# Successive Substitutions in a Nanobody Directed at the Cas2 Endonuclease

The target was the CRISPR-associated endonuclease Cas2 from Betaproteobacteria.

Target sequence: MTTTRPRLTRWHIAYDIADPRRLRRVERALAAVGERVHNSLFVCELSAAELSALQTRLDERIDAGADVLRYTPLCRRDEARLRHLGRSASPDRADAWIV

Starting nanobody, numbered sequentially along the chain: QVQLVESGGGLVQAGGSLKVSCAASGRTSSIKNVAWFRQAPGKEREFVSGIFGKAMEVYADSVKGRFTISRDNTKNTVSLQMDSLKPEDTAVYYCAASENSNGINLPPSFFDYWGQGTQVTVSS

Folding the sequences together gives this model.
């Protein structure tokens, strides 16, 4: 039997927001669920439900004609191995291969 | 009732660039998401990039920074600009579309319409 804990995926979320007020709102929403790692880039570890909720919040805060959000799911090498419970000894690691 | 046609595939040398395009026809107003998949011989079809809803662009990690997806609503087209191509990018590239707006869904089973594919070959 698998664990009842939600499966998390690590996401890089980059943004290009044209308006300073919208930018602050987008950054605040991202900061609630992740960490800034560069100008205009957050890393967020999210379940499918948390990702869906974040997308809804961001959609409410952007102007689709001027703004863009770029999502990249990061390979969770240990997550693939950890899907079998006997491999839980390898926790999430830094994403050194993100380009 | 929606038809997708890919174009722009071809042979290119490693380090080169190529742009593939997906033209949609029919009842295109029902389309919420458009994505590119690719399939190399002997491998499963894999997600490359997509535009979901209004402004959400998604990129597989293997193509991030090298590929750029764009939409041209006046031509009902979605294009994938592929730069810094590698032999590993060799595949048939498929355009796929979905009417469902339930957020980002990457597996092929979430896509309702598929094009015939266009071959991209990157020689070393």
């Amino acid at each position: 039997m698998t664990t009842t804990r939600p499966r998390l995926t690590r996401w890089h979320i980059a943004y290009d927001i044209a308006d300073p007020r919208r930018l602050r709102r987008v950054e605040r929403a991202l900061a609630a669920v992740g960490e800034r790692v560069h100008n205009s880039l957050f890393v967020c570890e999210l379940s499918a439900a948390e990702l869906s909720a974040l997308q809804t919040r961001l959609d409410e805060r952007i102007d689709a004609g001027a703004d863009v959000l770029r999502y990249t799911p990061l390979c969770r090498r240990d997550e693939a191995r950890l899907r079998h419970l006997g491999r839980s000894a390898s926790p999430d690691r830094a994403d050194a291969w993100i380009v | 009732q929606v038809q997708l046609v890919e174009s722009g595939g071809g042979l290119v040398q490693a380090g080169g660039s190529l742009k593939v395009s997906c033209a949609a026809s029919g009842r295109t107003s029902s389309i919420k998401n458009v994505a590119w998949f690719r399939q190399a011989p002997g491998k499963e079809r894999e997600f490359v990039s997509g535009i979901f809803g209004k402004a959400m662009e998604v990129y597989a990690d293997s193509v991030k920074g090298r590929f750029t997806i764009s939409r041209d609503n006046t031509k009902n087209t979605v294009s994938l600009q592929m730069d810094s191509l590698k032999p590993e990018d060799t595949a048939v590239y498929y355009c796929a579309a979905s009417e469902n707006s339930n957020g980002i869904n990457l597996p092929p089973s979430f896509f309702d319409y598929w094009g015939q594919g266009t071959q991209v070959t990157v020689s070393s």

Every structure and every change in binding described below was computed by a model; none was measured in an experiment.

## Trial 1: Glu57Tyr

Glu57 lay in CDR2 of the binder. Its backbone was hydrogen-bonded to the backbones of target residues Leu69 and Tyr71, while its side chain packed against Val68 and Arg70 and formed a salt bridge with Arg70. The substitution put a large, neutral aromatic side chain in place of a negatively charged one.

Under Glu57Tyr, affinity for the target was predicted to go down, and the starting design remained the current lead. Tyr57 kept the backbone hydrogen bonds and the packing on Val68 and Arg70, but the salt bridge was gone. Losing a charge that complemented Arg70 is a likely reason for the decline.

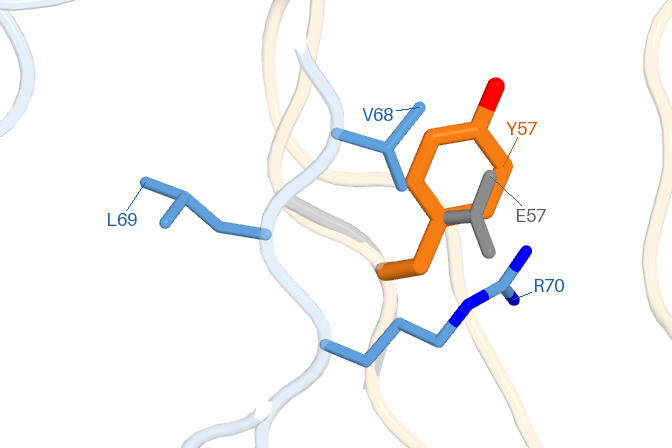
Close-up of Glu57Tyr with target residues Val68, Leu69 and Arg70; the old side chain is gray, the new one orange and the target's residues blue. Throughout, dashed lines are the polar contacts of just the one model drawn; a bond that most other predictions lack is treated as absent in the text.

## Trial 2: Tyr59Gly

Tyr59, also in CDR2, packed on the target's Arg70 and shared a backbone-to-backbone hydrogen bond with Tyr71. Glycine has no side chain beyond a hydrogen atom.

In terms of binding, Tyr59Gly was predicted to be a step backward from the current lead, which was retained. The model did not place the variant with confidence, so its contacts could not be read. Glycine cannot supply the packing that the tyrosine ring gave against Arg70, which probably contributed.

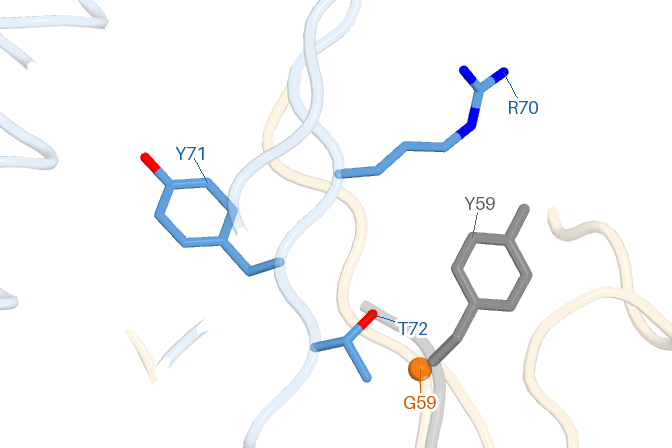
Close-up of Tyr59Gly with target residues Arg70, Tyr71 and Thr72.

## Trial 3: Phe52Tyr and Ile104Val

Two substitutions were made together. Phe52 in CDR2 had no lasting contact with the target, whereas Ile104 in CDR3 packed on the target's Gln55 and Tyr71. The first change added a hydroxyl group to an aromatic ring; the second shortened an aliphatic side chain by one carbon.

The interface with the target after the paired change was predicted to be plausibly more stable, and the double variant became the current lead. The backbone of Tyr52 now formed a hydrogen bond to Gln55, and Val104 packed on Leu51. Elsewhere, Lys54 lost its packing on Ala64 and Glu57 its packing on Val68. The smaller valine may have settled better against the target's helix, but the trial could not divide the gain between the two substitutions.

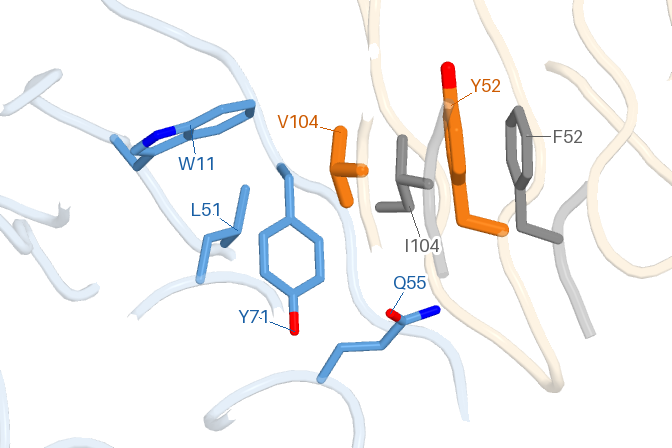
Close-up of Ile104Val and Phe52Tyr with target residues Trp11, Leu51, Gln55 and Tyr71.

## Trial 4: Gly103Ala

Gly103 in CDR3 made only slight contact with the target's Ser52 and Gln55. Alanine adds a single methyl group at this position.

In this binder, Gly103Ala was predicted to reduce binding, and by a large margin; the lead was unchanged. No reliable placement of the variant emerged. The contacts of Gly103 were too slight to explain so large a loss.

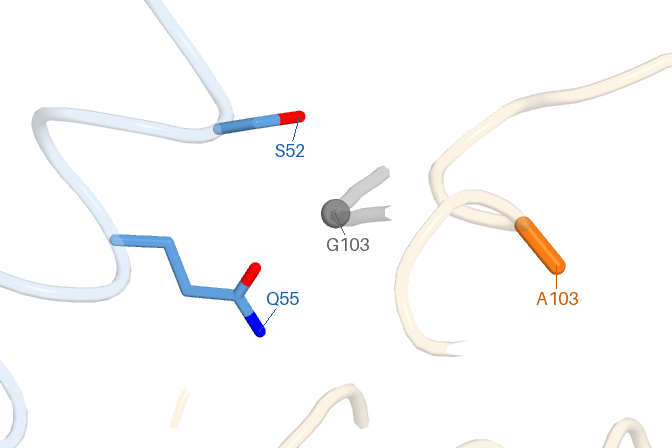
Close-up of Gly103Ala, the variant laid onto the earlier design's pose, with target residues Ser52 and Gln55.

## Trial 5: Glu57Tyr in the new lead

The substitution from the first trial was made again, now alongside Tyr52 and Val104. Glu57 still had its backbone hydrogen bonds with Leu69 and Tyr71, its packing on Arg70 and its salt bridge with that arginine.

There was reason to expect, from the prediction, that Glu57Tyr made binding to the target stronger in this setting, and it was carried forward into the lead. Tyr57 retained the backbone hydrogen bonds, but the salt bridge was lost again, as was a hydrogen bond from the binder's Lys64 to His12. The listed contacts therefore do not account for the gain. They show only that the value of the charge at position 57 depended on the residues around it.

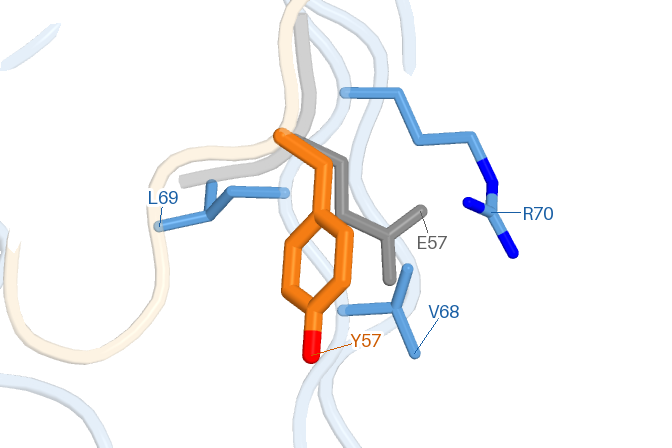
Close-up of Glu57Tyr with target residues Val68, Leu69 and Arg70.

## Trial 6: Gly103Ala beside Tyr57

Gly103Ala was also tried a second time, with Tyr57 now present. Gly103 grazed only Ser52 of the target.

Under Gly103Ala, affinity for the target was predicted to hold steady, so the lead stayed as it was. Ala103 lightly touched both Ser52 and Gln55, and the binder's Ala55 gained packing on Ile62. The extra methyl group was evidently tolerated by the model here, though the contacts do not reveal why the earlier background differed.

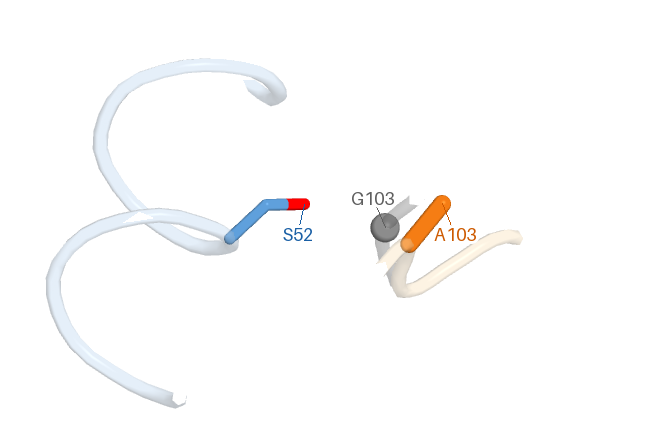
Close-up of Gly103Ala with target residue Ser52.

## Trial 7: Val104Met

Val104 packed on the target's Leu51, and its backbone was hydrogen-bonded to Ser52. Methionine is also hydrophobic, but longer and more flexible.

In terms of binding, Val104Met was predicted to be a large step backward from the current lead, and it was not kept. Met104 still packed on Leu51 and added Trp11, but the hydrogen bond to Ser52 disappeared. The longer side chain was probably too big to sit here without disturbing the loop.

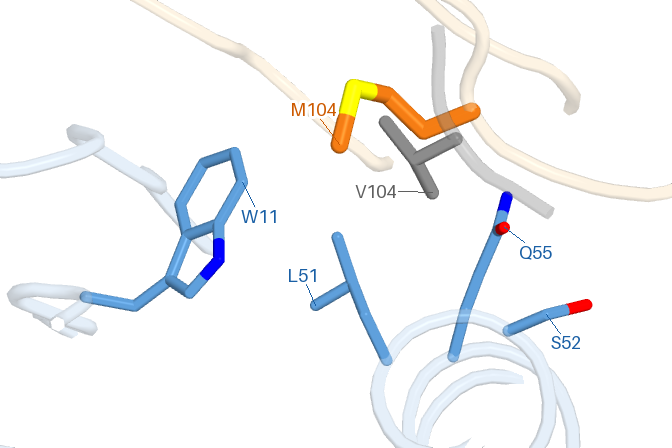
Close-up of Val104Met with target residues Trp11, Leu51, Ser52 and Gln55.

## Trial 8: Tyr57Phe and Tyr59Gly

Two neighboring positions were changed together. Tyr57 held backbone hydrogen bonds with Leu69 and Tyr71; Tyr59 packed on Arg70 and had its own backbone hydrogen bond with Tyr71. Phenylalanine keeps the ring but drops the hydroxyl, while glycine removes the side chain.

The interface with the target after this pair was predicted to be plausibly far less stable, and the lead stood. Neither new residue was positioned with confidence. Tyr59Gly alone had also been predicted to weaken the starting design, so loss of that ring may have contributed, but the share due to Tyr57Phe remains unknown.

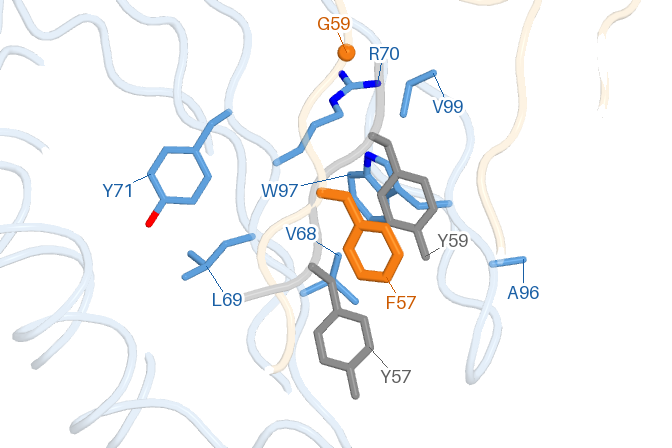
Close-up of Tyr57Phe and Tyr59Gly with target residues including Val68, Leu69, Arg70, Tyr71 and Trp97.

## Trial 9: Lys54Asp and Met56Trp

Both residues were in CDR2. The side chain of Lys54 formed a hydrogen bond to the backbone of the target's Asp59 and packed on Asp59 and Ala64. Met56 packed on Leu51, Gln55 and Tyr71. The pair reversed one charge and exchanged a flexible side chain for a broad aromatic one.

In this binder, the pair was predicted not to alter binding appreciably, and the lead was kept. The binder took up a different pose, in which Asp54 had no lasting contact and Trp56 packed on Thr72 and Pro73. Because the whole arrangement had shifted, the result says little about either residue in the original pose.

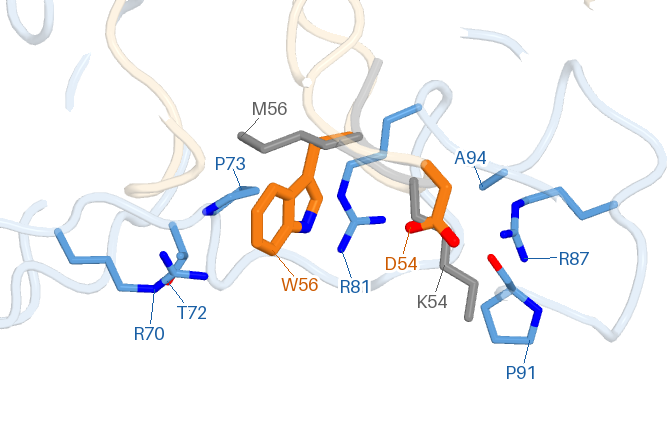
Close-up of Met56Trp and Lys54Asp, the old binder laid onto the new pose, with target residues including Arg70, Thr72, Pro73 and Arg87.

## Trial 10: Tyr52Arg

Tyr52 contacted the target through a hydrogen bond from its backbone to Gln55. Arginine replaces the aromatic ring with a long, positively charged chain.

There was reason to expect, from the prediction, that Tyr52Arg made binding to the target much weaker, and it was set aside. The model gave no dependable position for Arg52. Since the recorded hydrogen bond came from the backbone, its loss cannot be blamed directly on the side chain; a poor fit for the charged chain is only a possibility.

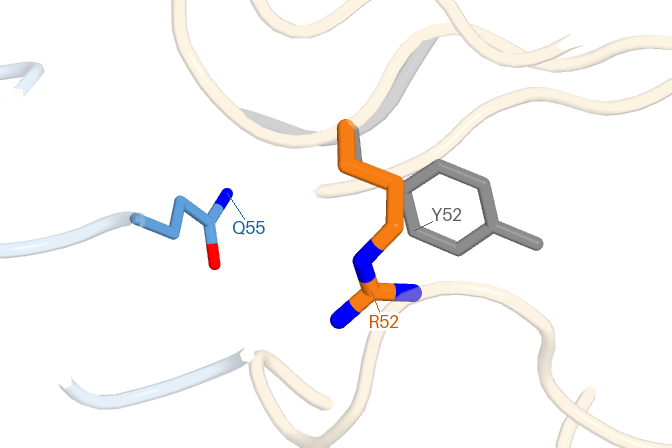
Close-up of Tyr52Arg, the variant laid onto the earlier design's pose, with target residue Gln55.

## Trial 11: Val58Leu

Val58 in CDR2 packed between the target's Trp11 and Tyr71. Leucine is equally greasy but one carbon larger.

Under Val58Leu, affinity for the target was predicted to go down sharply, and the lead was unchanged. The variant's contacts were too uncertain to interpret. With hydrophobic character preserved, the added size is the likelier problem.

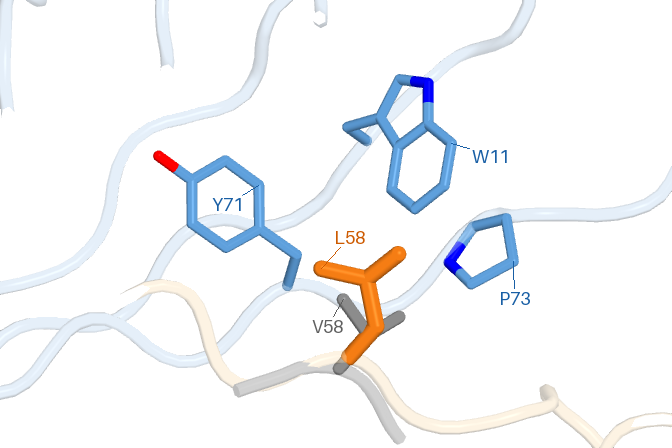
Close-up of Val58Leu with target residues Trp11, Tyr71 and Pro73.

## Trial 12: Leu106Gly

Leu106 in CDR3 packed on the target's Pro73 and Val99. Glycine leaves that space without a side chain.

In terms of binding, Leu106Gly was predicted to be a large step backward from the current lead, which was retained. The variant could not be placed reliably. The loss of hydrophobic packing against Pro73 and Val99 offers a reasonable explanation.

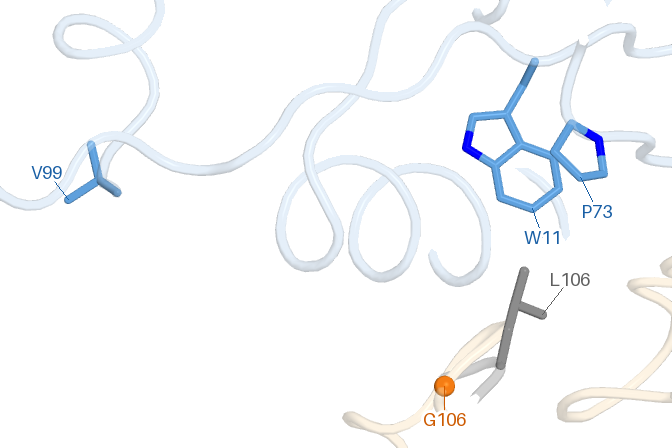
Close-up of Leu106Gly with target residues Trp11, Pro73 and Val99.

## Trial 13: Val104Arg

Val104 was changed again, this time to a long, charged residue. As before, it packed on Leu51 and its backbone was hydrogen-bonded to Ser52.

The interface with the target after Val104Arg was predicted to be plausibly far less stable, and the substitution was dropped. Arg104 had no trustworthy placement. Both its bulk and its charge were probably ill suited to the space beside Leu51.

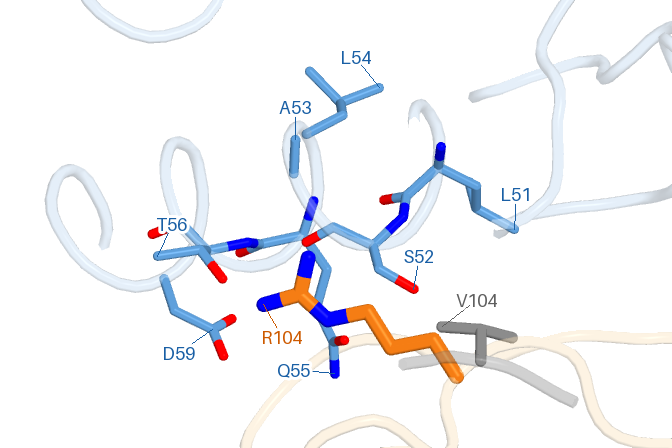
Close-up of Val104Arg, the variant laid onto the earlier design's pose, with target residues including Leu51, Ser52, Gln55 and Asp59.

## Trial 14: Tyr52Lys and Met56Val

Two CDR2 residues were replaced together. Tyr52 had its backbone hydrogen bond to Gln55, and Met56 packed on Leu51, Gln55 and Tyr71. Lysine brought a positive charge, and valine a shorter hydrophobic side chain.

In this binder, the pair was predicted to reduce binding severely, and the lead remained in place. Neither residue could be located with confidence. Valine may reach less of the surface that methionine covered, and Tyr52Arg had already fared badly with another positive charge, but the two effects were not separated.

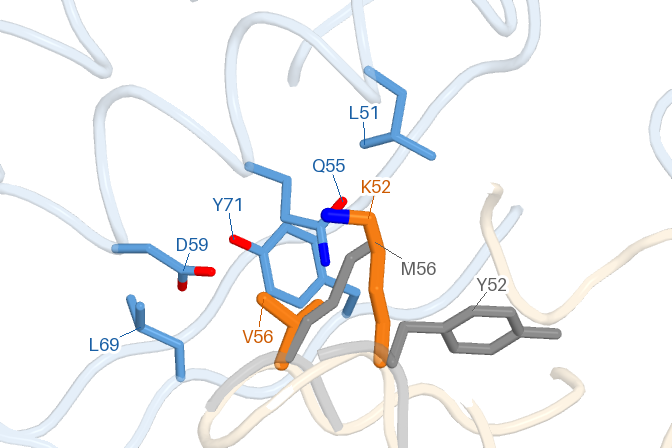
Close-up of Tyr52Lys and Met56Val, the variant laid onto the earlier design's pose, with target residues including Leu51, Gln55, Asp59 and Tyr71.

## Trial 15: Phe110Tyr

Phe110 was in CDR3 but had no lasting contact with the target. Tyrosine keeps the ring and adds a hydroxyl group.

There was reason to expect, from the prediction, that Phe110Tyr made binding to the target stronger, and it joined the current lead. Tyr110 likewise had no lasting contact, although Val104 gained packing on Gln55. Any benefit was therefore probably indirect, and the contacts do not establish how it arose.

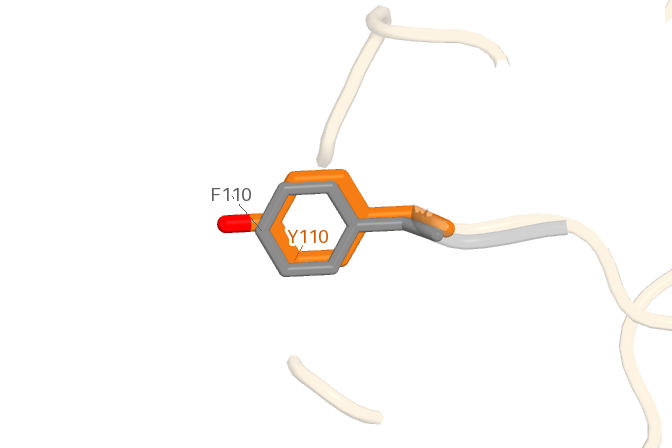
Close-up of Phe110Tyr, with no target residue close enough to be drawn.

## Trial 16: Tyr57Ile

Tyr57 held backbone hydrogen bonds with Leu69 and Tyr71 and packed on Arg70. Isoleucine is hydrophobic and branched, with neither a ring nor a hydroxyl group.

Under Tyr57Ile, affinity for the target was predicted to go down steeply, and the lead was not changed. The model was unsure where the variant sat. Loss of the aromatic surface beside Arg70 is a plausible cause.

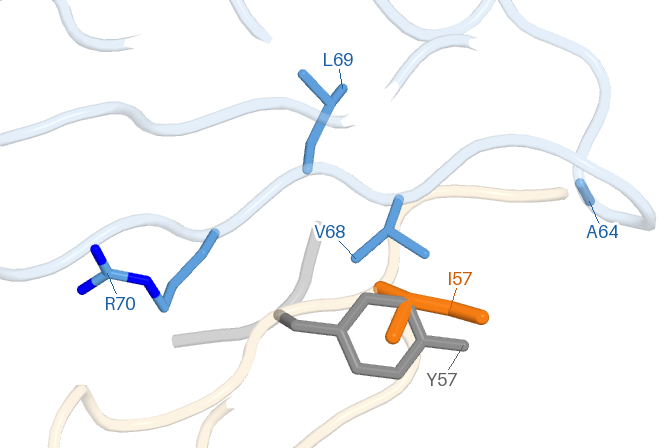
Close-up of Tyr57Ile with target residues Ala64, Val68, Leu69 and Arg70.

## The final design

The best design was the lead established by Phe110Tyr. It carried Phe52Tyr, Glu57Tyr, Ile104Val and Phe110Tyr, and was predicted to bind far better than the starting nanobody, with a confidently modelled interface.

Final sequence: QVQLVESGGGLVQAGGSLKVSCAASGRTSSIKNVAWFRQAPGKEREFVSGIYGKAMYVYADSVKGRFTISRDNTKNTVSLQMDSLKPEDTAVYYCAASENSNGVNLPPSYFDYWGQGTQVTVSS

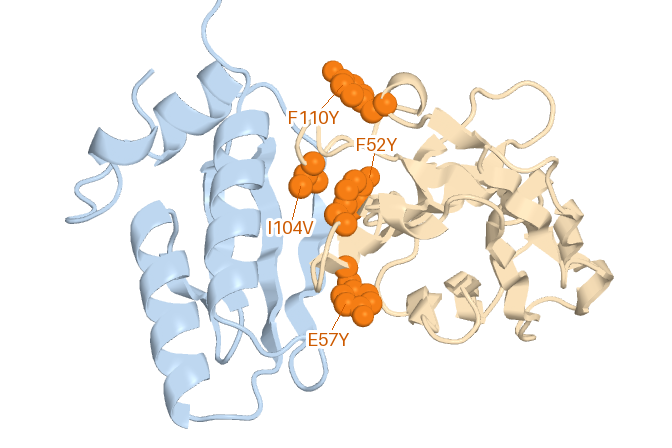
The whole final complex, with the target pale blue, the binder pale orange and the side chains that differ from the start shown as orange spheres.

## What this target wants from a binder

The predictions favor a CDR2 strand that pairs with the target's Leu69 to Tyr71 through its backbone, supported by hydrophobic CDR3 contacts. Tyrosine was favored at position 57 in the later background, although glutamate had been better in the starting one; isoleucine was strongly disfavored. Tyrosine at 59 packs on Arg70, and glycine there should be avoided.

Size mattered where the binder meets hydrophobic surface. Valine was favored at 58, between Trp11 and Tyr71, over the larger leucine. Valine also suited 104, beside Leu51 and Gln55, whereas methionine and arginine did not. Its advantage over isoleucine is less certain, because that change came with Phe52Tyr. Position 106 favored leucine over glycine for packing near Pro73.

At 52, tyrosine was favored over arginine, and lysine failed only in company with Met56Val. Lys54 and Met56 make useful-looking contacts with the helix and the loop after it, but neither was tested alone. Alanine at 103 was harmful in one background and neutral in another, so that position should be judged in context. Tyrosine at 110 was favored without touching the target, a reminder that residues outside the interface can also matter.